# Shaping a minibinder for a DUF2262 protein

Our target is a DUF2262 domain-containing protein from Planctomycetaceae.

Target sequence: MIDQDPTANLPLDEAFEKNGLQLRYPGFWQLEYTEEGETSSVTILTETTAFWMVSIVPGTATADEVLDAALESYQEEYDEFDVYERKMDKSNSWMTQELEVVCHDLITNVALNAIELEECSLFVLYQGEDADLDEKRSTFDVITGSLRVIPEEIGG

Starting binder: MRRKRFEDEEELIEELYNLFEESPGASFMKEAFKVIKEGDFSDEEKEQLIQAAMRLFAIYVLRRIRQ

Computed backbone of the complex, before any changes:
């Protein structure tokens, strides 16, 4: 019928796998892997202000607890913000909460996402200025949906 | 007030990272914005540096939720 494809914005033609974390992402974007102590994260940078990050949160923290901690960090650091209602995505069980922060005339939208897995949680953060994030959001959601965790390979 | 300017964006980003390492706890963004706003940068450079600081803060958030 039509050429509408949930992944039509940008193909996820690259794969990343390290330390138990797997994901797919558009090859035109830059992926950075950061490891400090027991903390590891993946950052995907776009050609705009928008970027996407993921971290594995070890232990039994609930999605609510993860989002609470992240939100508190933003509220402590930014002088102006609007916090939107926390929601559970019906289709995939990710808990999401968005906020808008204002910093010296720059308006930035932040999406906080967490999901509980059997032995850990995943935390995904993506943000960008209004138009930049609106443009990248659907692809970021598909990248988030591609995440897989291999428990026996997580950081040792 | 005279200035030694940070003309190299990568150098200032490293200074912002060092600031975050030296100032554990809240207020990283406030200190970063202060340094950037008081620096001798063009408006375009300030916006780029603010975006870099926001990315560094997001990494800090990832650290905080892991404890």
């Amino acid at each position: 019928m039509i050429d509408q494809d949930p992944t039509a914005n940008l193909p996820l033609d690259e794969a990343f796998e390290k330390n138990g974390l797997q994901l797919r992402y558009p090859g035109f974007w830059q992926l950075e892997y950061t490891e400090e102590g027991e903390t590891s994260s993946v950052t995907i940078l776009t050609e705009t202000t928008a970027f996407w990050m993921v971290s594995i949160v070890p232990g039994t923290a609930t999605a609510d607890e993860v989002l609470d901690a992240a939100l508190e960090s933003y509220q402590e650091e930014y002088d102006e913000f609007d916090v939107y209602e926390r929601k559970m995505d019906k289709s995939n069980s990710w808990m999401t909460q968005e906020l808008e922060v204002v910093c010296h005339d720059l308006i930035t939208n932040v999406a906080l996402n967490a999901i509980e897995l059997e032995e850990c949680s995943l935390f995904v953060l993506y943000q960008g200025e209004d138009a930049d994030l609106d443009e990248k959001r659907s692809t970021f959601d598909v990248i988030t949906g591609s995440l897989r965790v291999i428990p026996e390979e997580i950081g040792g | 007030m005279r200035r030694k300017r940070f003309e190299d964006e990568e150098e200032l980003i490293e200074e912002l990272y060092n600031l975050f390492e030296e100032s554990p706890g809240a207020s990283f963004m406030k200190e970063a914005f202060k340094v950037i706003k008081e620096g001798d940068f063009s408006d375009e450079e300030k916006e780029q540096l603010i975006q870099a600081a926001m990315r560094l803060f997001a990494i800090y958030v990832l650290r905080r939720i892991r404890q």

Every structure here, and every judgment that binding rises, falls or holds, is computed rather than measured.

## Helix 3 and the loop before helix 2

We begin with R66N, near the end of binder helix 3. Arg66 rests against target Thr39 and Pro58 and hydrogen-bonds to the Ile56 backbone. The predicted effect on binding is favorable. Asn66 hydrogen-bonds to target Thr39, so a short polar side chain may fit this edge better. This design becomes the template, the best so far, on which we build.

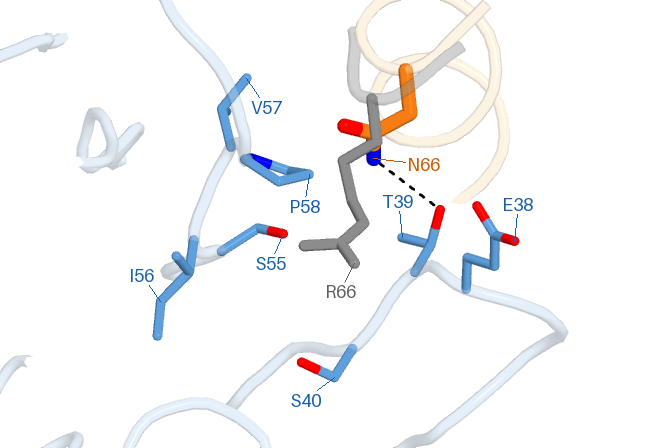
R66N, with the old side chain gray, the new one orange, and target residues including Thr39, Ile56 and Pro58 blue. The close-ups each come from a single predicted structure, whose polar contacts are dashed; the discussion ignores those that don't recur across predictions.

Next comes A26R/R55F/F57N. In the loop, Ala26 makes a backbone hydrogen bond to target Glu77. On helix 3, Arg55 lies against target Leu45 and Phe51, and Phe57 against Ser73, Tyr74, Glu77 and Tyr78. The trio likely leaves complex formation unaffected, so the template stays. Phe55 adds target Thr43 and Met53, but Asn57 keeps only Glu77, which Arg26 merely grazes. Gains and losses may cancel.

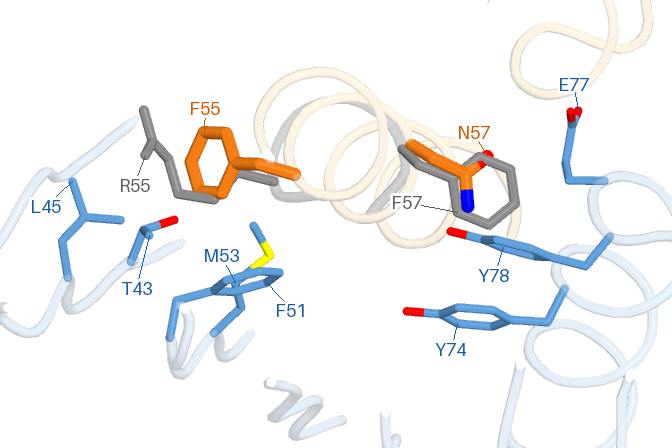
R55F and F57N, with target Leu45, Phe51, Glu77 and Tyr78.

Now take L62V. Leu62 sits against target Met53, Ser55 and Phe123. With valine introduced, predicted affinity holds steady, and we keep leucine. Val62 trades target Met53 for Thr39 while binder Val61 reaches Phe123, perhaps compensating for the smaller side chain.

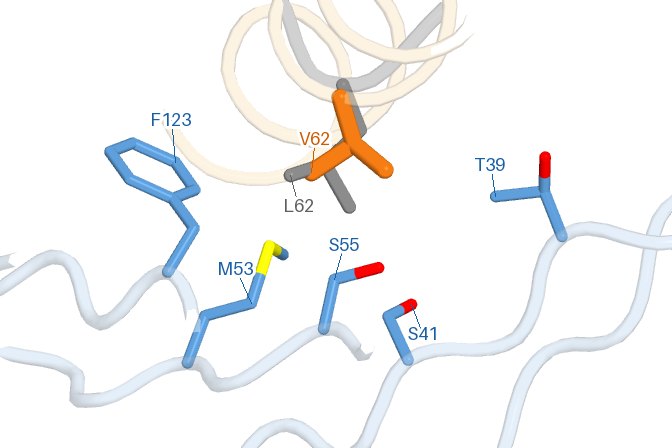
L62V beside target Thr39, Met53, Ser55 and Phe123.

I50E replaces a helix 3 isoleucine touching target Thr49 and Leu106. With it in place, the binder is predicted to underperform the template. Glu50 only brushes target His104 and Leu106, and a carboxylate is probably a poor partner for that leucine. Ile50 stays.

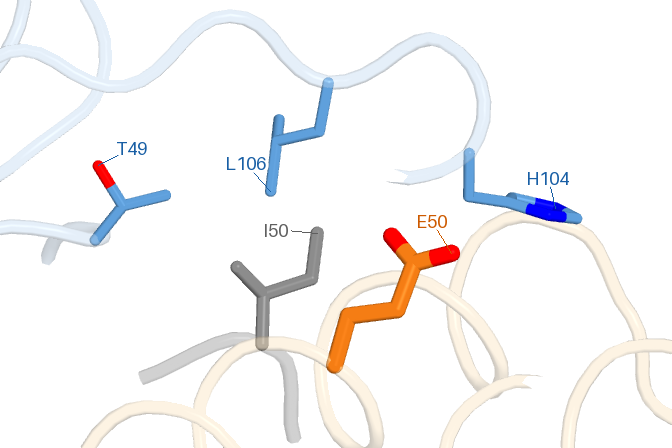
I50E with target Thr49, His104 and Leu106.

## Across helices 2 and 3

Consider K34E/E47V. Lys34, on helix 2, touches target His104. The binder's Glu47, on helix 3, touches target Thr49 and lies near Asp132. The pair likely favors complex formation, and both mutations enter the template. Val47 settles against target Thr48 and Thr49, while Glu34 hardly reaches His104. Relieving repulsion from Asp132 is a plausible reason, though we cannot separate the two mutations.

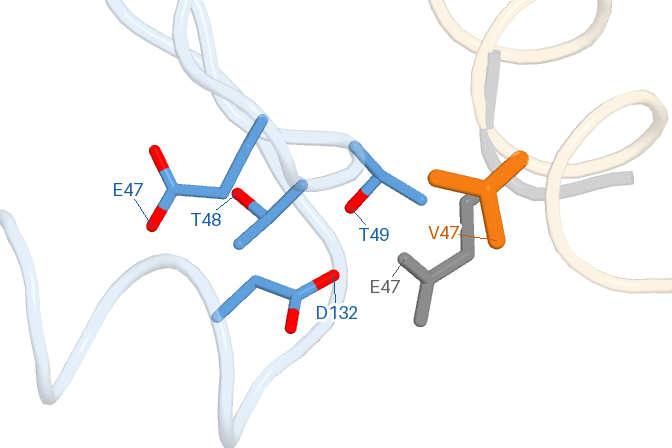
The binder's E47V with target Thr48, Thr49 and Asp132.

L56F changes a helix 3 leucine that has no lasting contact with the target. Its computed effect on binding is neutral. Phenylalanine finds no partner either, presumably explaining the result, and we keep Leu56.

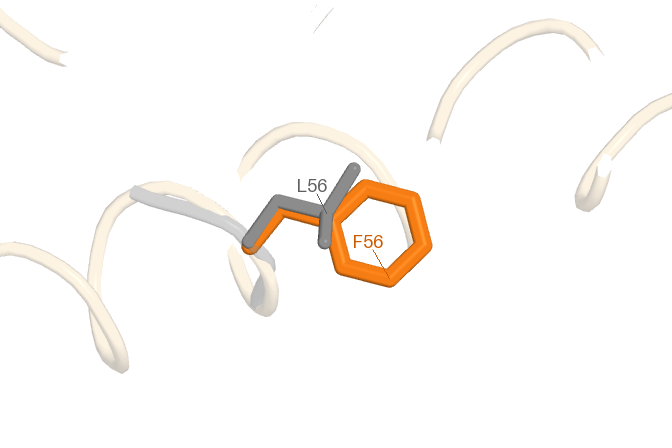
L56F, with no target residue near enough to draw.

Back in the loop, A26K replaces the alanine whose backbone bonds to target Glu77. It likely leaves complex formation unchanged, and we set it aside. Lys26 only skims target Glu76 and Glu77. Placing opposite charges near each other evidently does not guarantee a salt bridge.

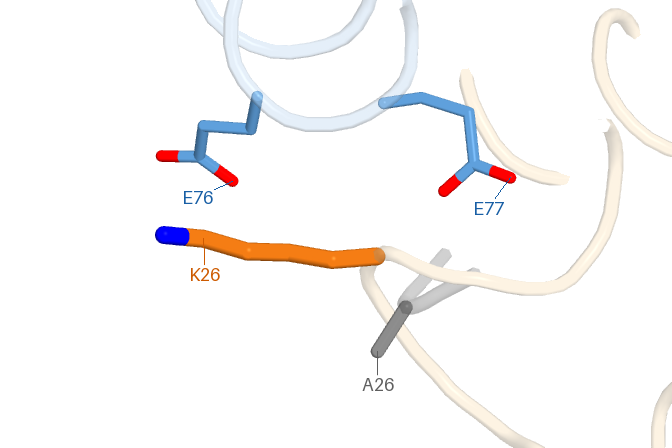
A26K near target Glu76 and Glu77.

Our next trial is M29I/S42T/M54N. Met29, on helix 2, touches target Glu77 and Tyr78, with a backbone hydrogen bond to the former. Ser42, in a loop, has no stable partner, and Met54, on helix 3, meets target Thr49, Phe51, Thr108 and Gln127. Modelled affinity holds steady, so the template stands. Ile29 retains only Tyr78, and Thr42 remains unengaged. Asn54 hydrogen-bonds to target Gln127 and Glu129, which may offset the lost packing.

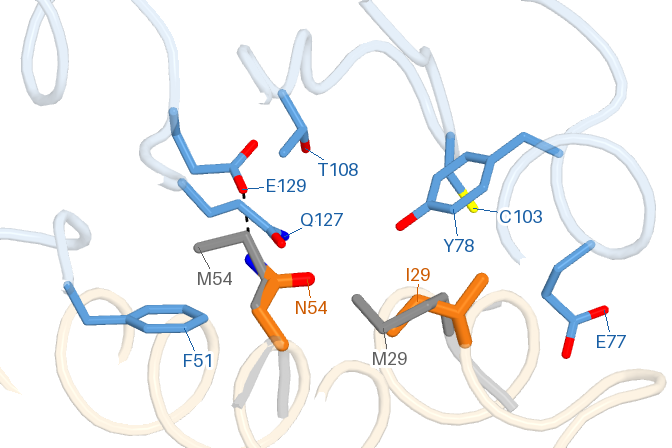
M54N and M29I, with target Phe51, Tyr78, Gln127 and Glu129.

We revisit L62V on the current template, where Leu62 touches target Thr39, Met53, Ser55 and Phe123. This binder is predicted to match the template, so leucine remains. Met53 contact goes and binder Val61 again picks up Phe123, suggesting that these neighbors can share the packing.

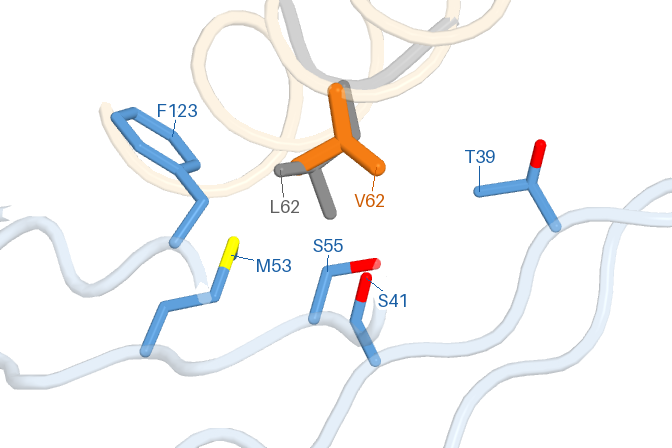
L62V among target Thr39, Met53, Ser55 and Phe123.

## Helix 2 and the target's His104 loop

A26K/K30P pairs the loop mutation beside target Glu77 with one early in helix 2, where Lys30 forms a salt bridge to target Asp79 and touches Cys103. The predicted effect is neutral, and neither is kept. Lys26 grazes Glu77, while Pro30 meets Cys103 and His104 and makes a backbone hydrogen bond to His104, possibly repaying the lost bridge.

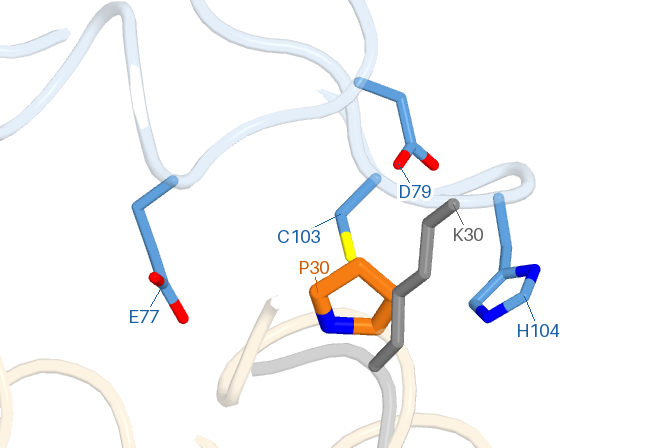
K30P with target Asp79, Cys103 and His104.

K30R/Q48R changes that same lysine along with Gln48, which brushes the target's Thr46 and Glu47 from helix 3. Complex formation is likely unaffected, and the template stays. Arg30 preserves the Asp79 bridge and shifts from Cys103 to His104, while Arg48 finds no lasting partner. It looks like an even exchange.

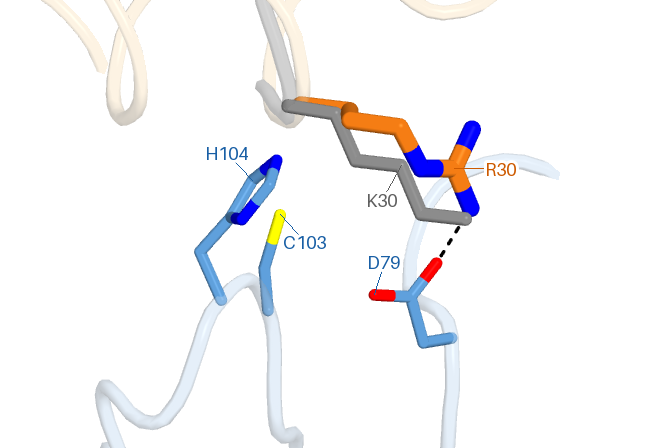
K30R beside target Asp79, Cys103 and His104.

Now we try K30P/F33I/I59A. Lys30 still engages target Asp79 and Cys103, and Phe33 lies against His104 and Leu106. Ile59, on helix 3, skims target Thr34, Glu36 and Met53. With these introduced, predicted affinity rises, and all three join the template.

Pro30 makes its backbone bond to His104, Ile33 adds Cys103, and Ala59 only grazes Met53. Binder Asn66 also gains a hydrogen bond to target Ser55. Helix 2 may sit more snugly, but no single mutation can take the credit, and K30P was neutral alongside A26K.

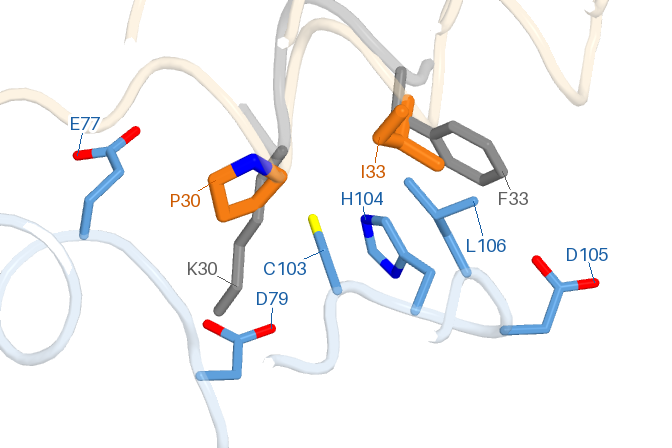
K30P and F33I, with target Cys103, His104 and Leu106.

I33Q alters the isoleucine now touching target Cys103, His104 and Leu106. With glutamine in place, the binder is expected to underperform the template. Gln33 keeps those neighbors and even hydrogen-bonds to the Cys103 backbone, but binder Lys37 loses its salt bridge to target Asp105. Burying an amide may cost more than the new bond returns. We keep Ile33.

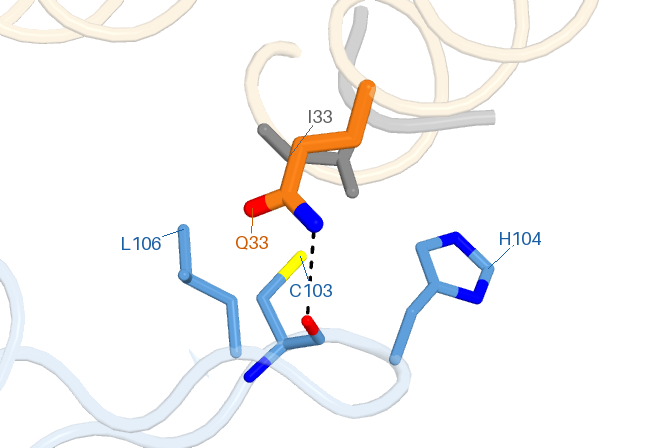
I33Q against target Cys103, His104 and Leu106.

## Along helix 3 and neighboring helix 2

R55D reverses the charge of the arginine lying across target Leu45 and Phe51. The computed effect on binding is detrimental, so Arg55 stays. Asp55 loses that packing and sits near target Glu32, inviting repulsion. Since phenylalanine was tolerated here in combination, nonpolar reach may matter more than positive charge.

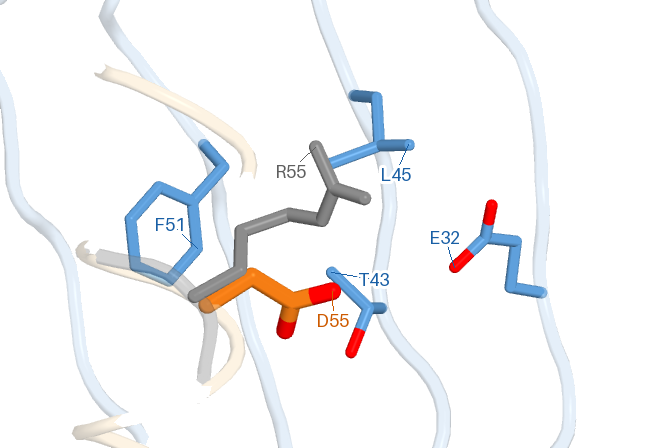
R55D with target Glu32, Leu45 and Phe51.

Next is P30L/R64Q. Pro30 touches target Cys103 and bonds to His104, while Arg64, on helix 3, forms a salt bridge with target Glu76. The pair likely disfavors complex formation and is dropped. Leu30 reaches target Tyr78, Val101 and Cys103, and Gln64 meets Ser73. However, the His104 bond and Glu76 bridge disappear, as do the backbone bonds from binder Phe28 and Met29 to target Glu77. These losses may outweigh the new packing, and either mutation could be responsible.

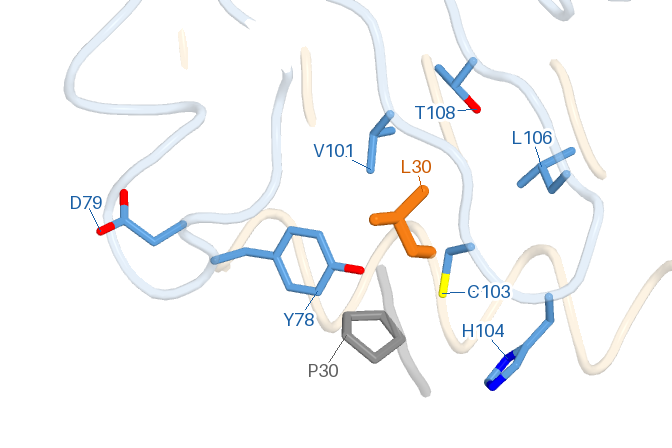
P30L with target Tyr78, Val101, Cys103 and His104.

In K37F/L62V, we replace Lys37, salt-bridged from helix 2 to target Asp105, and Leu62, which touches target Met53, Ser55 and Phe123. Predicted affinity holds steady, and the template is unchanged. Phe37 lies against Asp105 and Leu106, perhaps substituting packing for charge, while Val62 keeps leucine's partners.

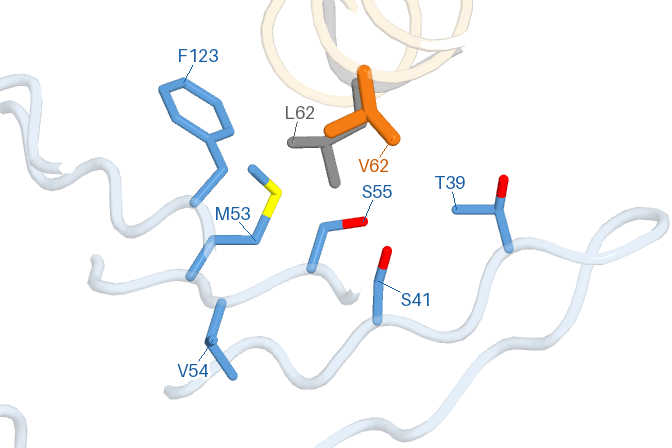
L62V next to target Met53, Ser55 and Phe123.

I65R changes an isoleucine nestled among target Val57, Val66, Ala70 and Phe123. With arginine in place, the binder is predicted to fall short of the template, so Ile65 stays. Arg65 keeps both valines and meets target Ala69, but loses Ala70 and Phe123. This nonpolar pocket probably accommodates a charge poorly.

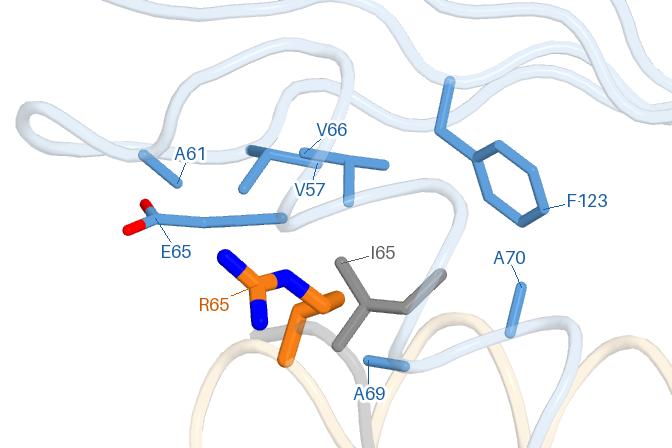
I65R among target Val57, Val66, Ala69, Ala70 and Phe123.

## The whole interface

Our best design carries K30P/F33I/K34E/E47V/I59A/R66N. It is predicted to bind far better than the starting design, and its interface is modelled with confidence.

Final binder: MRRKRFEDEEELIEELYNLFEESPGASFMPEAIEVIKEGDFSDEEKVQLIQAAMRLFAAYVLRRINQ

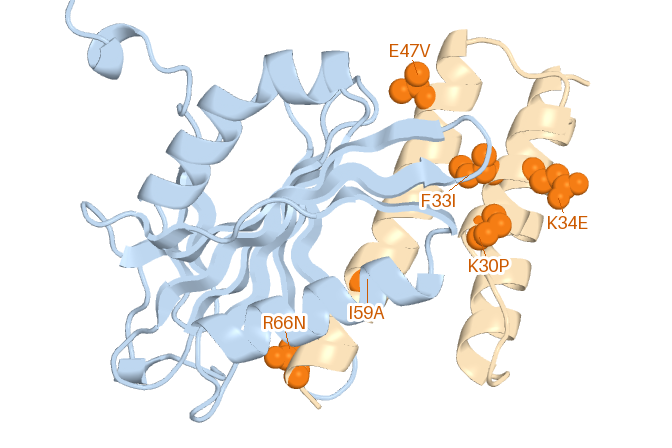
The final complex, with the target pale blue, the binder pale orange, and side chains that differ from the start as orange spheres.

So what does this target want? The predictions favor a largely nonpolar face on binder helix 3, running from Val47 and Ile50 through Met54, Phe57, Ala58, Val61 and Leu62 to Ile65. Position 62 accepts leucine or valine, and 55 seems to suit a side chain long enough to cover target Leu45 and Phe51. Asparagine is tolerated at 54 or 57, though we see it only alongside other mutations.

Around that face, the favored design has polar anchors: Gln51 bonding to the target backbone, Arg63 and Arg64 pairing with target Glu36 and Glu76, and a short Asn66 reaching target Thr39 and Ser55. Around helix 2, it keeps the backbone bonds from positions 28 and 29 to target Glu77, and sets Pro30, a nonpolar Ile33 and Lys37 along the target's Cys103 to Leu106 stretch.

The predictions argue against glutamate at 50, aspartate at 55, arginine at 65, glutamine at 33, and the P30L/R64Q pair. They favor keeping the target's nonpolar patches covered with nonpolar surface, and keeping acidic side chains away from its own.